User: A phenylalanine sits just ahead of a serine-proline loop on my target, a DUF7079 domain-containing protein from Erythrobacteraceae, possibly one domain of it. What does a binder meet there?

Target sequence: MLTEAEIDARLPVWTALSDLFLDTELSDAAYRQIASVLRGSGFTPDELRGILEQEVAPAFAANLFSPAGDWAGWTPDSVREVVTASLDRGALCSLSARISRRLLRDHLRTEWLRISPLLEQASGAEPRS

Starting minibinder, 90 residues: GGEEEEEEEEERRRRRRRIQEKVDEIMVLIALIDLNPDDDELVAELIRRIKETLKEIKEIQRGGGYTRYIKIVERYVREVEEEERRRRRR

Advisor: That residue, Phe65, forms a hydrophobic patch with the target's Leu64 and Leu103. Nearby lie an acidic loop carrying Asp23 and Glu25, and the basic Arg98 and Arg102. All structures and binding effects discussed here are predicted by computer, not measured in a laboratory.

User: How does a round of M27Q in binder helix 1, with I72T and R75H in helix 3, fare?

Advisor: It comes out behind the start in the prediction. Binder Met27 originally rests against target Phe65, Ile99, Ser100 and Leu103, and binder Ile72 against Leu64, Leu103 and His107. The variant has no reliable placement. Making both hydrophobic residues polar plausibly hurts, but the three substitutions cannot be separated.

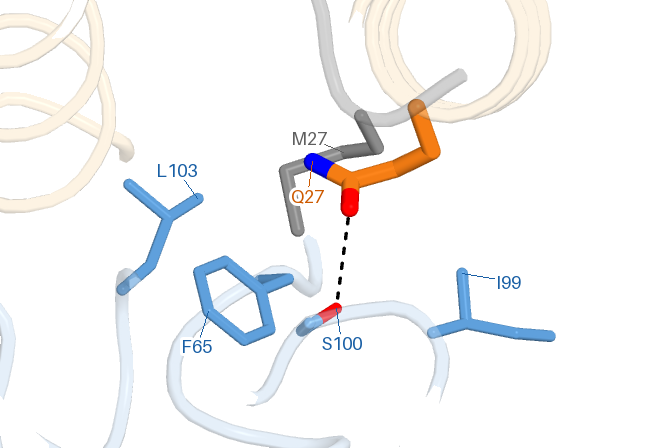
M27Q beside target Phe65, Ile99, Ser100 and Leu103, with the old side chain gray, the new one orange and target residues blue. Only one of the repeated predictions is pictured each time, with dashes for its possible hydrogen bonds; some don't hold up in repeat predictions, and the text doesn't count them.

User: What about G1S at the binder's tip, with I72V?

Advisor: By the model, this is less likely to bind. Binder Gly1 has no lasting contact, and the variant cannot be placed with confidence. Valine is a carbon shorter than isoleucine, so it may fill the hydrophobic patch less well.

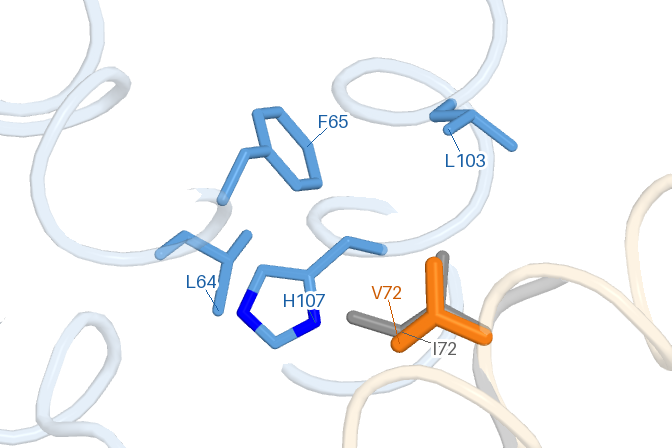
I72V, overlaid on the earlier pose, near target Leu64, Phe65, Leu103 and His107.

User: And Q20N in helix 1, with R75W and E83Y in helix 3?

Advisor: The prediction puts it behind, so the start remains the working design. There, binder Gln20 touches target Pro67, Arg75 grazes target Thr110, and Glu83 forms a salt bridge with target Arg102. Tyrosine cannot keep that charge pair, but without a dependable pose the cause stays open.

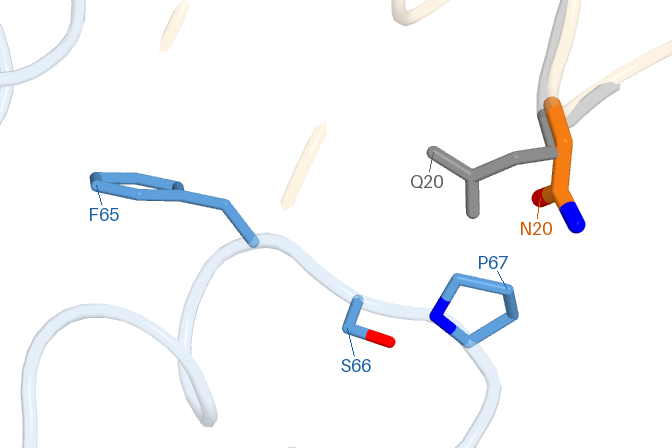
Q20N, overlaid on the earlier pose, near target Phe65, Ser66 and Pro67.

User: What happens with M27P, plus T67Y and E79G in helix 3?

Advisor: This comes out far ahead in the prediction, and all three substitutions enter the working design. Binder Pro27 keeps only Ser100 of methionine's target partners. Binder Tyr67 gains a backbone hydrogen bond to target Asp23, where threonine had no steady contact. Gly79 touches nothing consistently, but replaces an acid near target Asp106, probably easing repulsion.

Elsewhere, binder Asp24 pairs with target Arg98 and Ile30 reaches target Arg102, while binder Lys71 and Glu83 lose their salt bridges. No single substitution can take the credit.

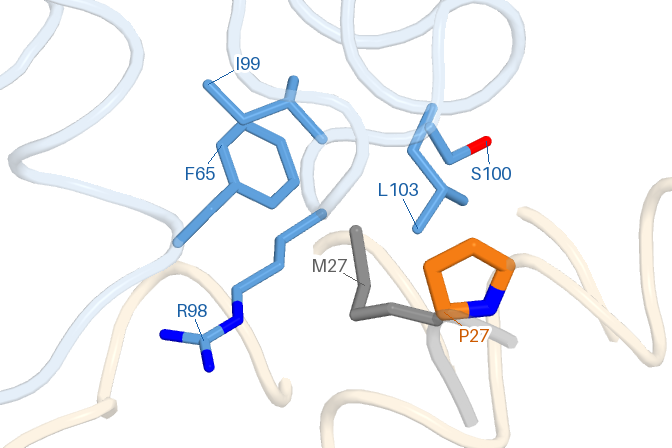
M27P among target Phe65, Arg98, Ile99, Ser100 and Leu103.

User: How about Y66W in the loop before helix 3, with R68T just inside that helix?

Advisor: The model rates it more likely to bind, and both are carried forward. Binder Trp66 keeps tyrosine's contacts with target Asp23, Ser66 and Pro67, and its larger ring also reaches Phe65. Binder Thr68 gives up arginine's salt bridge to target Glu111 but retains hydrogen bonds to Leu22, Asp23 and Thr24. Binder Arg16 also gains hydrogen bonds to target Ser66 and Pro67. Broader aromatic packing may contribute, though the two changes arrive together.

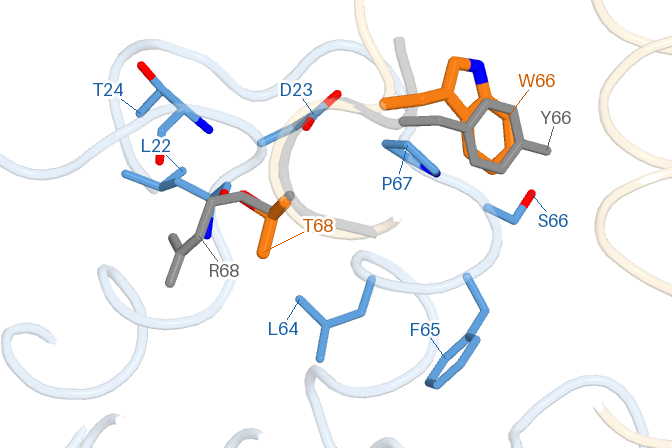
R68T and Y66W with target Leu22 to Thr24 and Leu64 to Pro67.

User: What do V23K in helix 1 and G65E in the loop do?

Advisor: They fall behind the working design in the prediction. Binder Val23 only brushes target Phe65, whereas Lys23 hydrogen-bonds to the target backbone at Leu64 and Ser66. Binder Glu65 finds no steady partner. The binder shifts and its Arg16 loses those recently gained bonds, so the lysine's contacts may come at the expense of the overall fit.

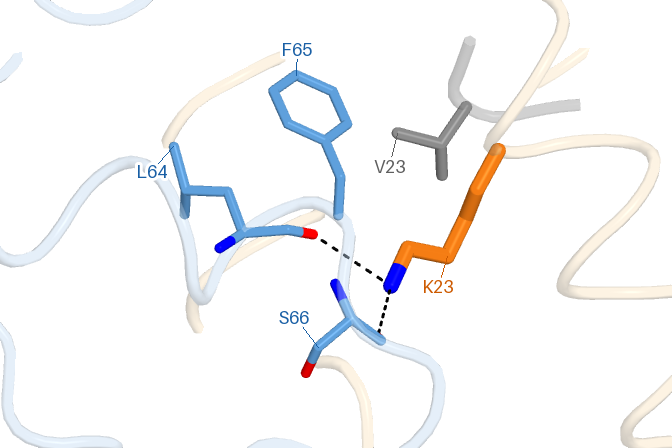
V23K beside target Leu64, Phe65 and Ser66.

User: And V23K paired with W66Y?

Advisor: Binding is far less likely, by the model. Binder Lys23 again bonds to the target backbone and the pose moves, while Tyr66 lies against target Asp23 without tryptophan's packing on Phe65, Ser66 and Pro67. The larger drop than in the previous round suggests that the tryptophan matters.

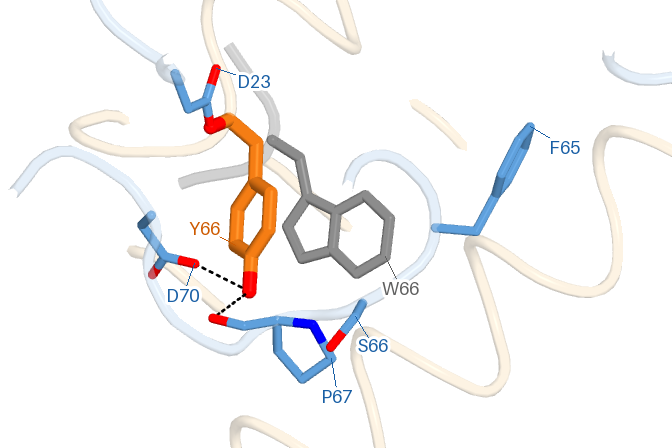
W66Y near target Asp23, Phe65, Ser66 and Pro67.

User: What does I30F, in helix 1, do alone?

Advisor: It lands far behind in the prediction. Binder Ile30 nestles against target Arg102 and Leu103, and with phenylalanine no trustworthy pose emerges. Both are hydrophobic, so the ring's bulk or shape is the likely problem.

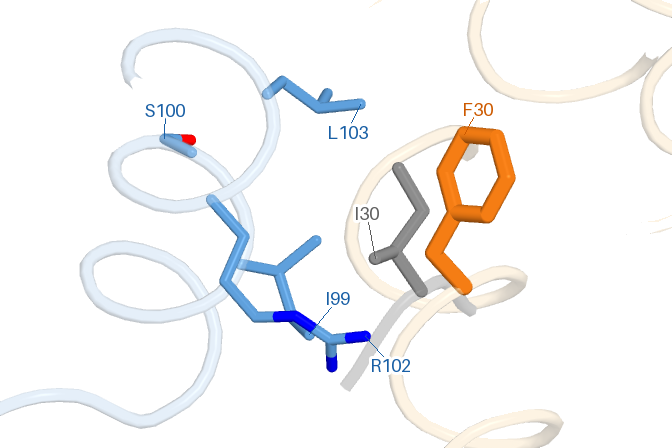
I30F beside target Ile99, Ser100, Arg102 and Leu103.

User: And G1S by itself?

Advisor: The prediction is about level, and the working design keeps Gly1. Neither residue holds on to the target. This points to I72V as the likelier cause of their joint setback, although that involved the starting design.

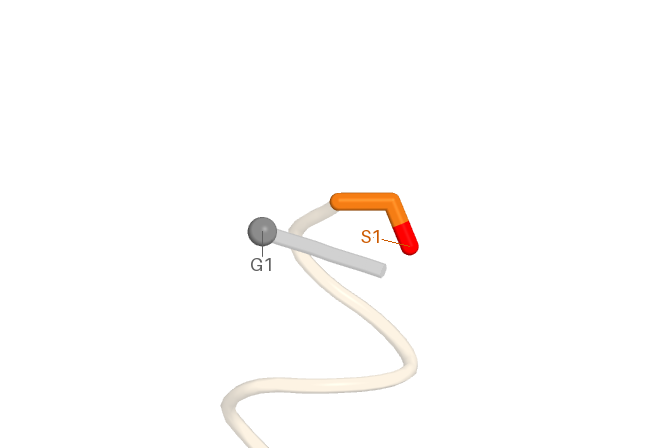
G1S, with no target residue close enough to draw.

User: How does Y76F in helix 3 compare?

Advisor: It is about as likely to bind, by the model, and Tyr76 stays. Either ring lies against target Arg102 and Leu103, so the hydroxyl seems dispensable. Binder Arg16 loses its hydrogen bonds to target Ser66 at no evident cost.

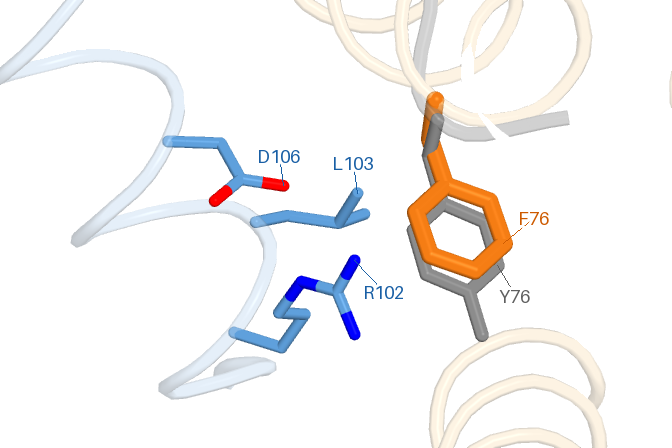
Y76F beside target Arg102, Leu103 and Asp106.

User: What about D34K in helix 1, with V73K and Y76R in helix 3?

Advisor: The prediction places it far behind. In the working design, binder Asp34 forms a salt bridge with target Arg102, Tyr76 leans on the same arginine, and Val73 skims target Leu103. The variant has no credible pose. Added positive charge around Arg102 could be repulsive, though no one substitution is isolated.

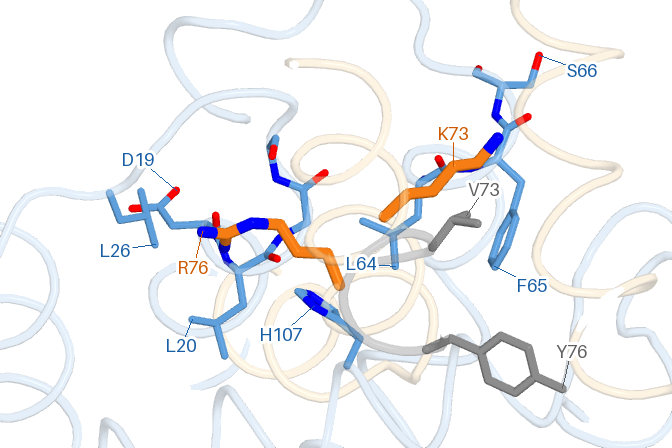
Y76R and V73K, overlaid on the earlier pose, with target residues including Leu64, Phe65 and His107.

User: What comes of Y67Q?

Advisor: The model makes it less likely to bind. Binder Gln67 preserves the backbone hydrogen bond to target Asp23 but loses the ring's packing against Thr24 and Glu25. Binder Arg16 and Gln20 also lose bonds to target Ser66. The tyrosine's flat surface apparently adds something that the backbone bond cannot supply.

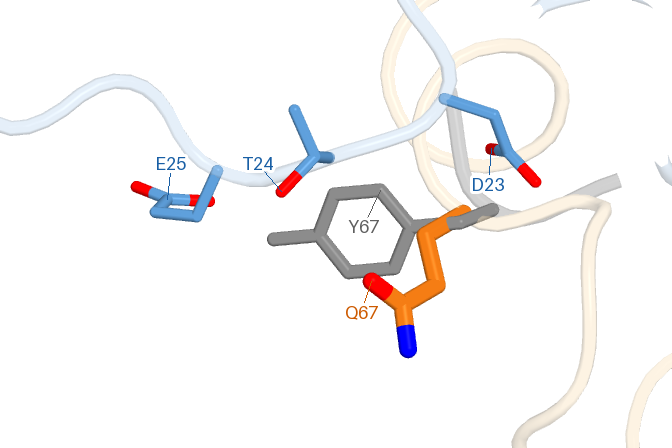
Y67Q beside target Asp23, Thr24 and Glu25.

User: Suppose G1S, V23K and I72V are combined?

Advisor: That round comes out behind in the prediction. Binder Ser1 stays free, Lys23 bonds to the backbone of target Leu64, and Val72 trades target Leu64 for Leu104 while keeping Leu103 and His107. The pose shifts, as in the other rounds with Lys23, so either the lysine or the shorter valine could be responsible.

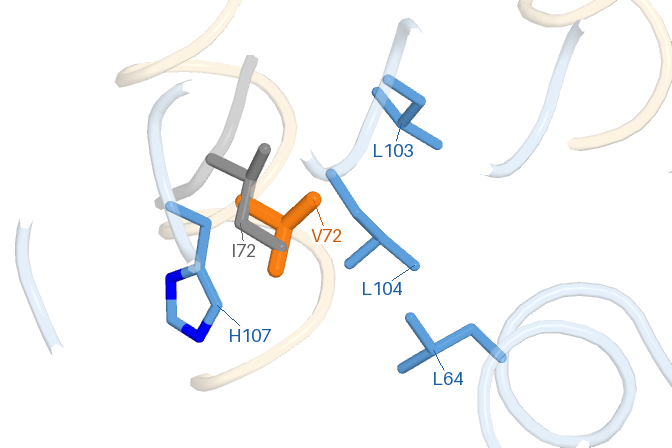
I72V among target Leu64, Leu103, Leu104 and His107.

User: And Q20Y, P27Y and I30D, all along helix 1?

Advisor: Together they are far less likely to bind, by the model. Binder Tyr20 touches target Phe65 but forfeits glutamine's hydrogen bonds to Phe65 and Ser66. Binder Tyr27 extends beyond target Ser100 to Arg98 and Ile99. Binder Asp30 bonds to target Ser100, leaving isoleucine's place against Arg102 and Leu103. The lost polar anchoring and hydrophobic cover probably outweigh the new contacts.

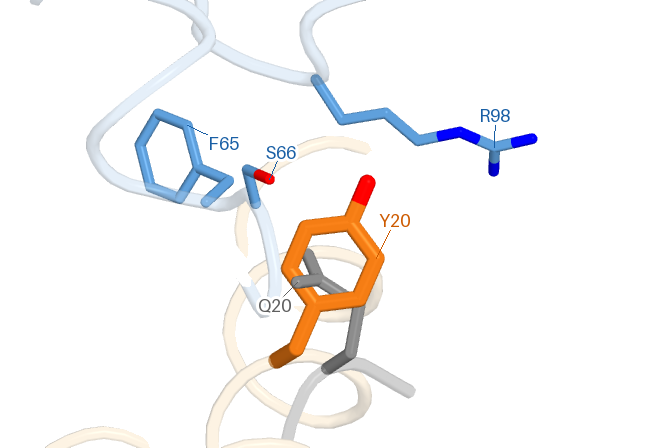
Q20Y near target Phe65, Ser66 and Arg98.

User: What if the loop takes G65W and W66T?

Advisor: It trails far behind in the prediction. Binder Trp65 lies against target Asp23 and Trp71, where glycine hardly made contact. Binder Thr66 keeps only target Pro67, losing Phe65, Ser66 and the backbone bond to Asp23. A tryptophan next door does not appear to replace the one at position 66.

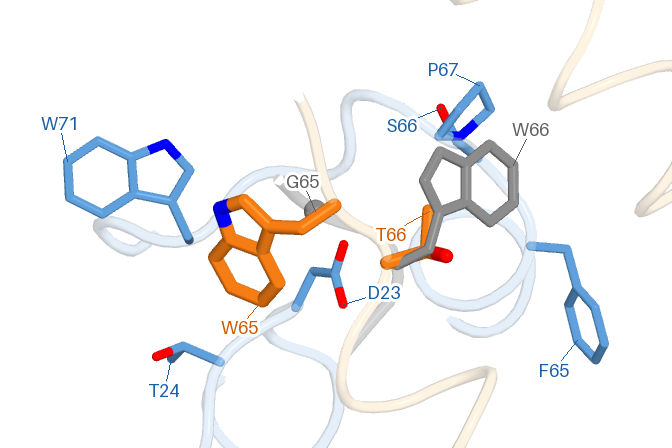
W66T and G65W near target Asp23, Phe65, Ser66, Pro67 and Trp71.

User: How do Y69M and Y76F, both in helix 3, fare?

Advisor: By the model, binding becomes less likely. Binder Tyr69 contacts target Phe65, and Met69 adds Leu64, while binder Phe76 keeps tyrosine's partners. The pose moves, and binder Arg16 lets go of target Ser66 and Pro67. Since Y76F alone is neutral, Y69M is the likelier cause despite its added contact.

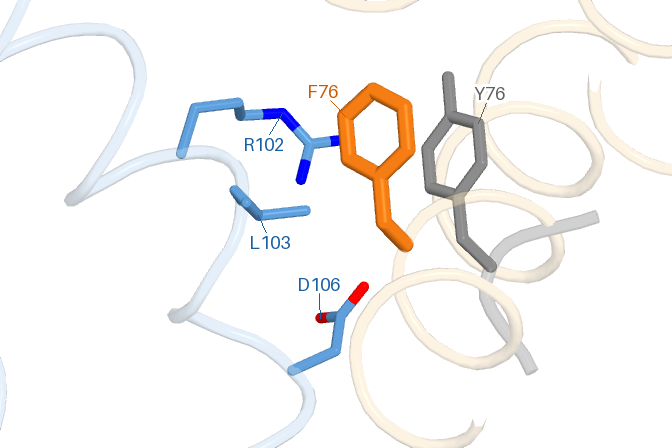
Y76F with target Arg102, Leu103 and Asp106.

User: And Y69W with Y76R?

Advisor: This pair comes out far behind in the prediction. Binder Trp69 also adds target Leu64 to Phe65, and binder Arg16 again loses its bonds. Binder Arg76 still meets target Arg102 and Leu103, but now sets one positive charge beside another. Repulsion would fit both rounds containing Y76R, though the tryptophan may share the blame.

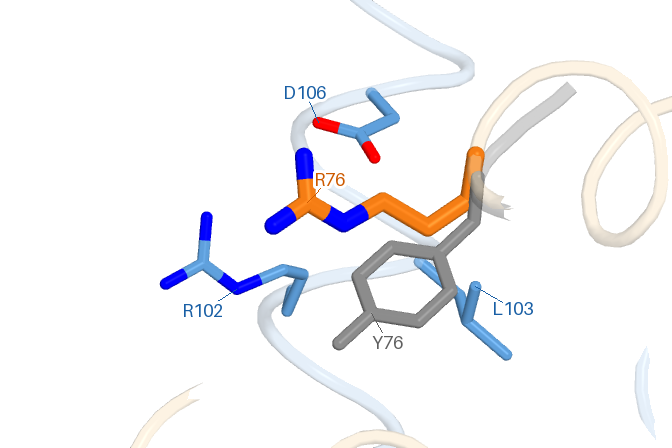
Y76R beside target Arg102, Leu103 and Asp106.

User: What does I72M do?

Advisor: It comes out ahead in the prediction and joins the working design. Binder Met72 keeps target Leu64, Leu103 and His107 and also reaches Phe65, although binder Thr68 loses its hydrogen bond to target Thr24. This lone substitution earns the credit, probably because a longer, flexible side chain fills the patch better. That fits the setbacks with the shorter valine and threonine.

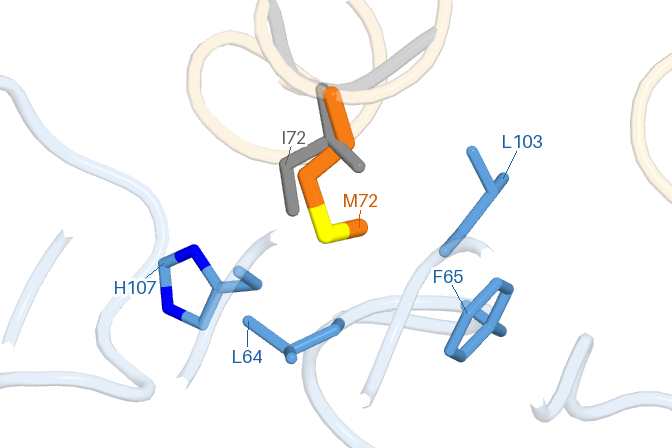
I72M among target Leu64, Phe65, Leu103 and His107.

User: Which design is best overall?

Advisor: The one carrying M27P, Y66W, T67Y, R68T, I72M and E79G. It is far ahead of the start in the prediction, with a confidently modelled interface.

Final sequence: GGEEEEEEEEERRRRRRRIQEKVDEIPVLIALIDLNPDDDELVAELIRRIKETLKEIKEIQRGGGWYTYIKMVERYVRGVEEEERRRRRR

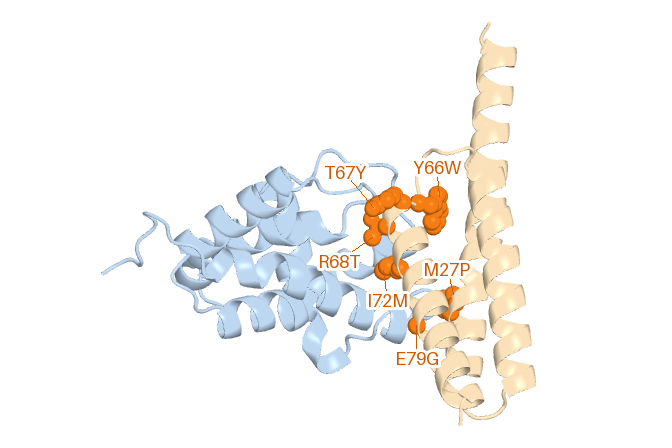
The whole final complex, with the target pale blue, the binder pale orange and side chains that differ from the start as orange spheres.

User: So what does this target want from a binder?

Advisor: The predictions favor well-fitted hydrophobic cover over target Leu64, Phe65 and Leu103. On the binder, that means flexible Met72, broad Trp66, Tyr69, compact Ile30 and an aromatic ring at 76, either tyrosine or phenylalanine. Binder residues 66 to 68 hold target Asp23 through backbone hydrogen bonds, with the ring of Tyr67 resting on the same target loop.

Around this core, the favored design has Gln20 hydrogen-bonding to target Phe65 and Ser66, and Pro27 against target Ser100. Charges are complementary: binder Asp24, Asp34 and Lys71 pair with target Arg98, Arg102 and Glu111, respectively.

The clearest things to avoid in the binder, by the model, are phenylalanine at 30 and glutamine at 67. Combined substitutions also argue, less directly, against shorter side chains at 66 or 72, lysine at 23, replacing Tyr69, positive charge near target Arg102 and an acid facing target Asp106.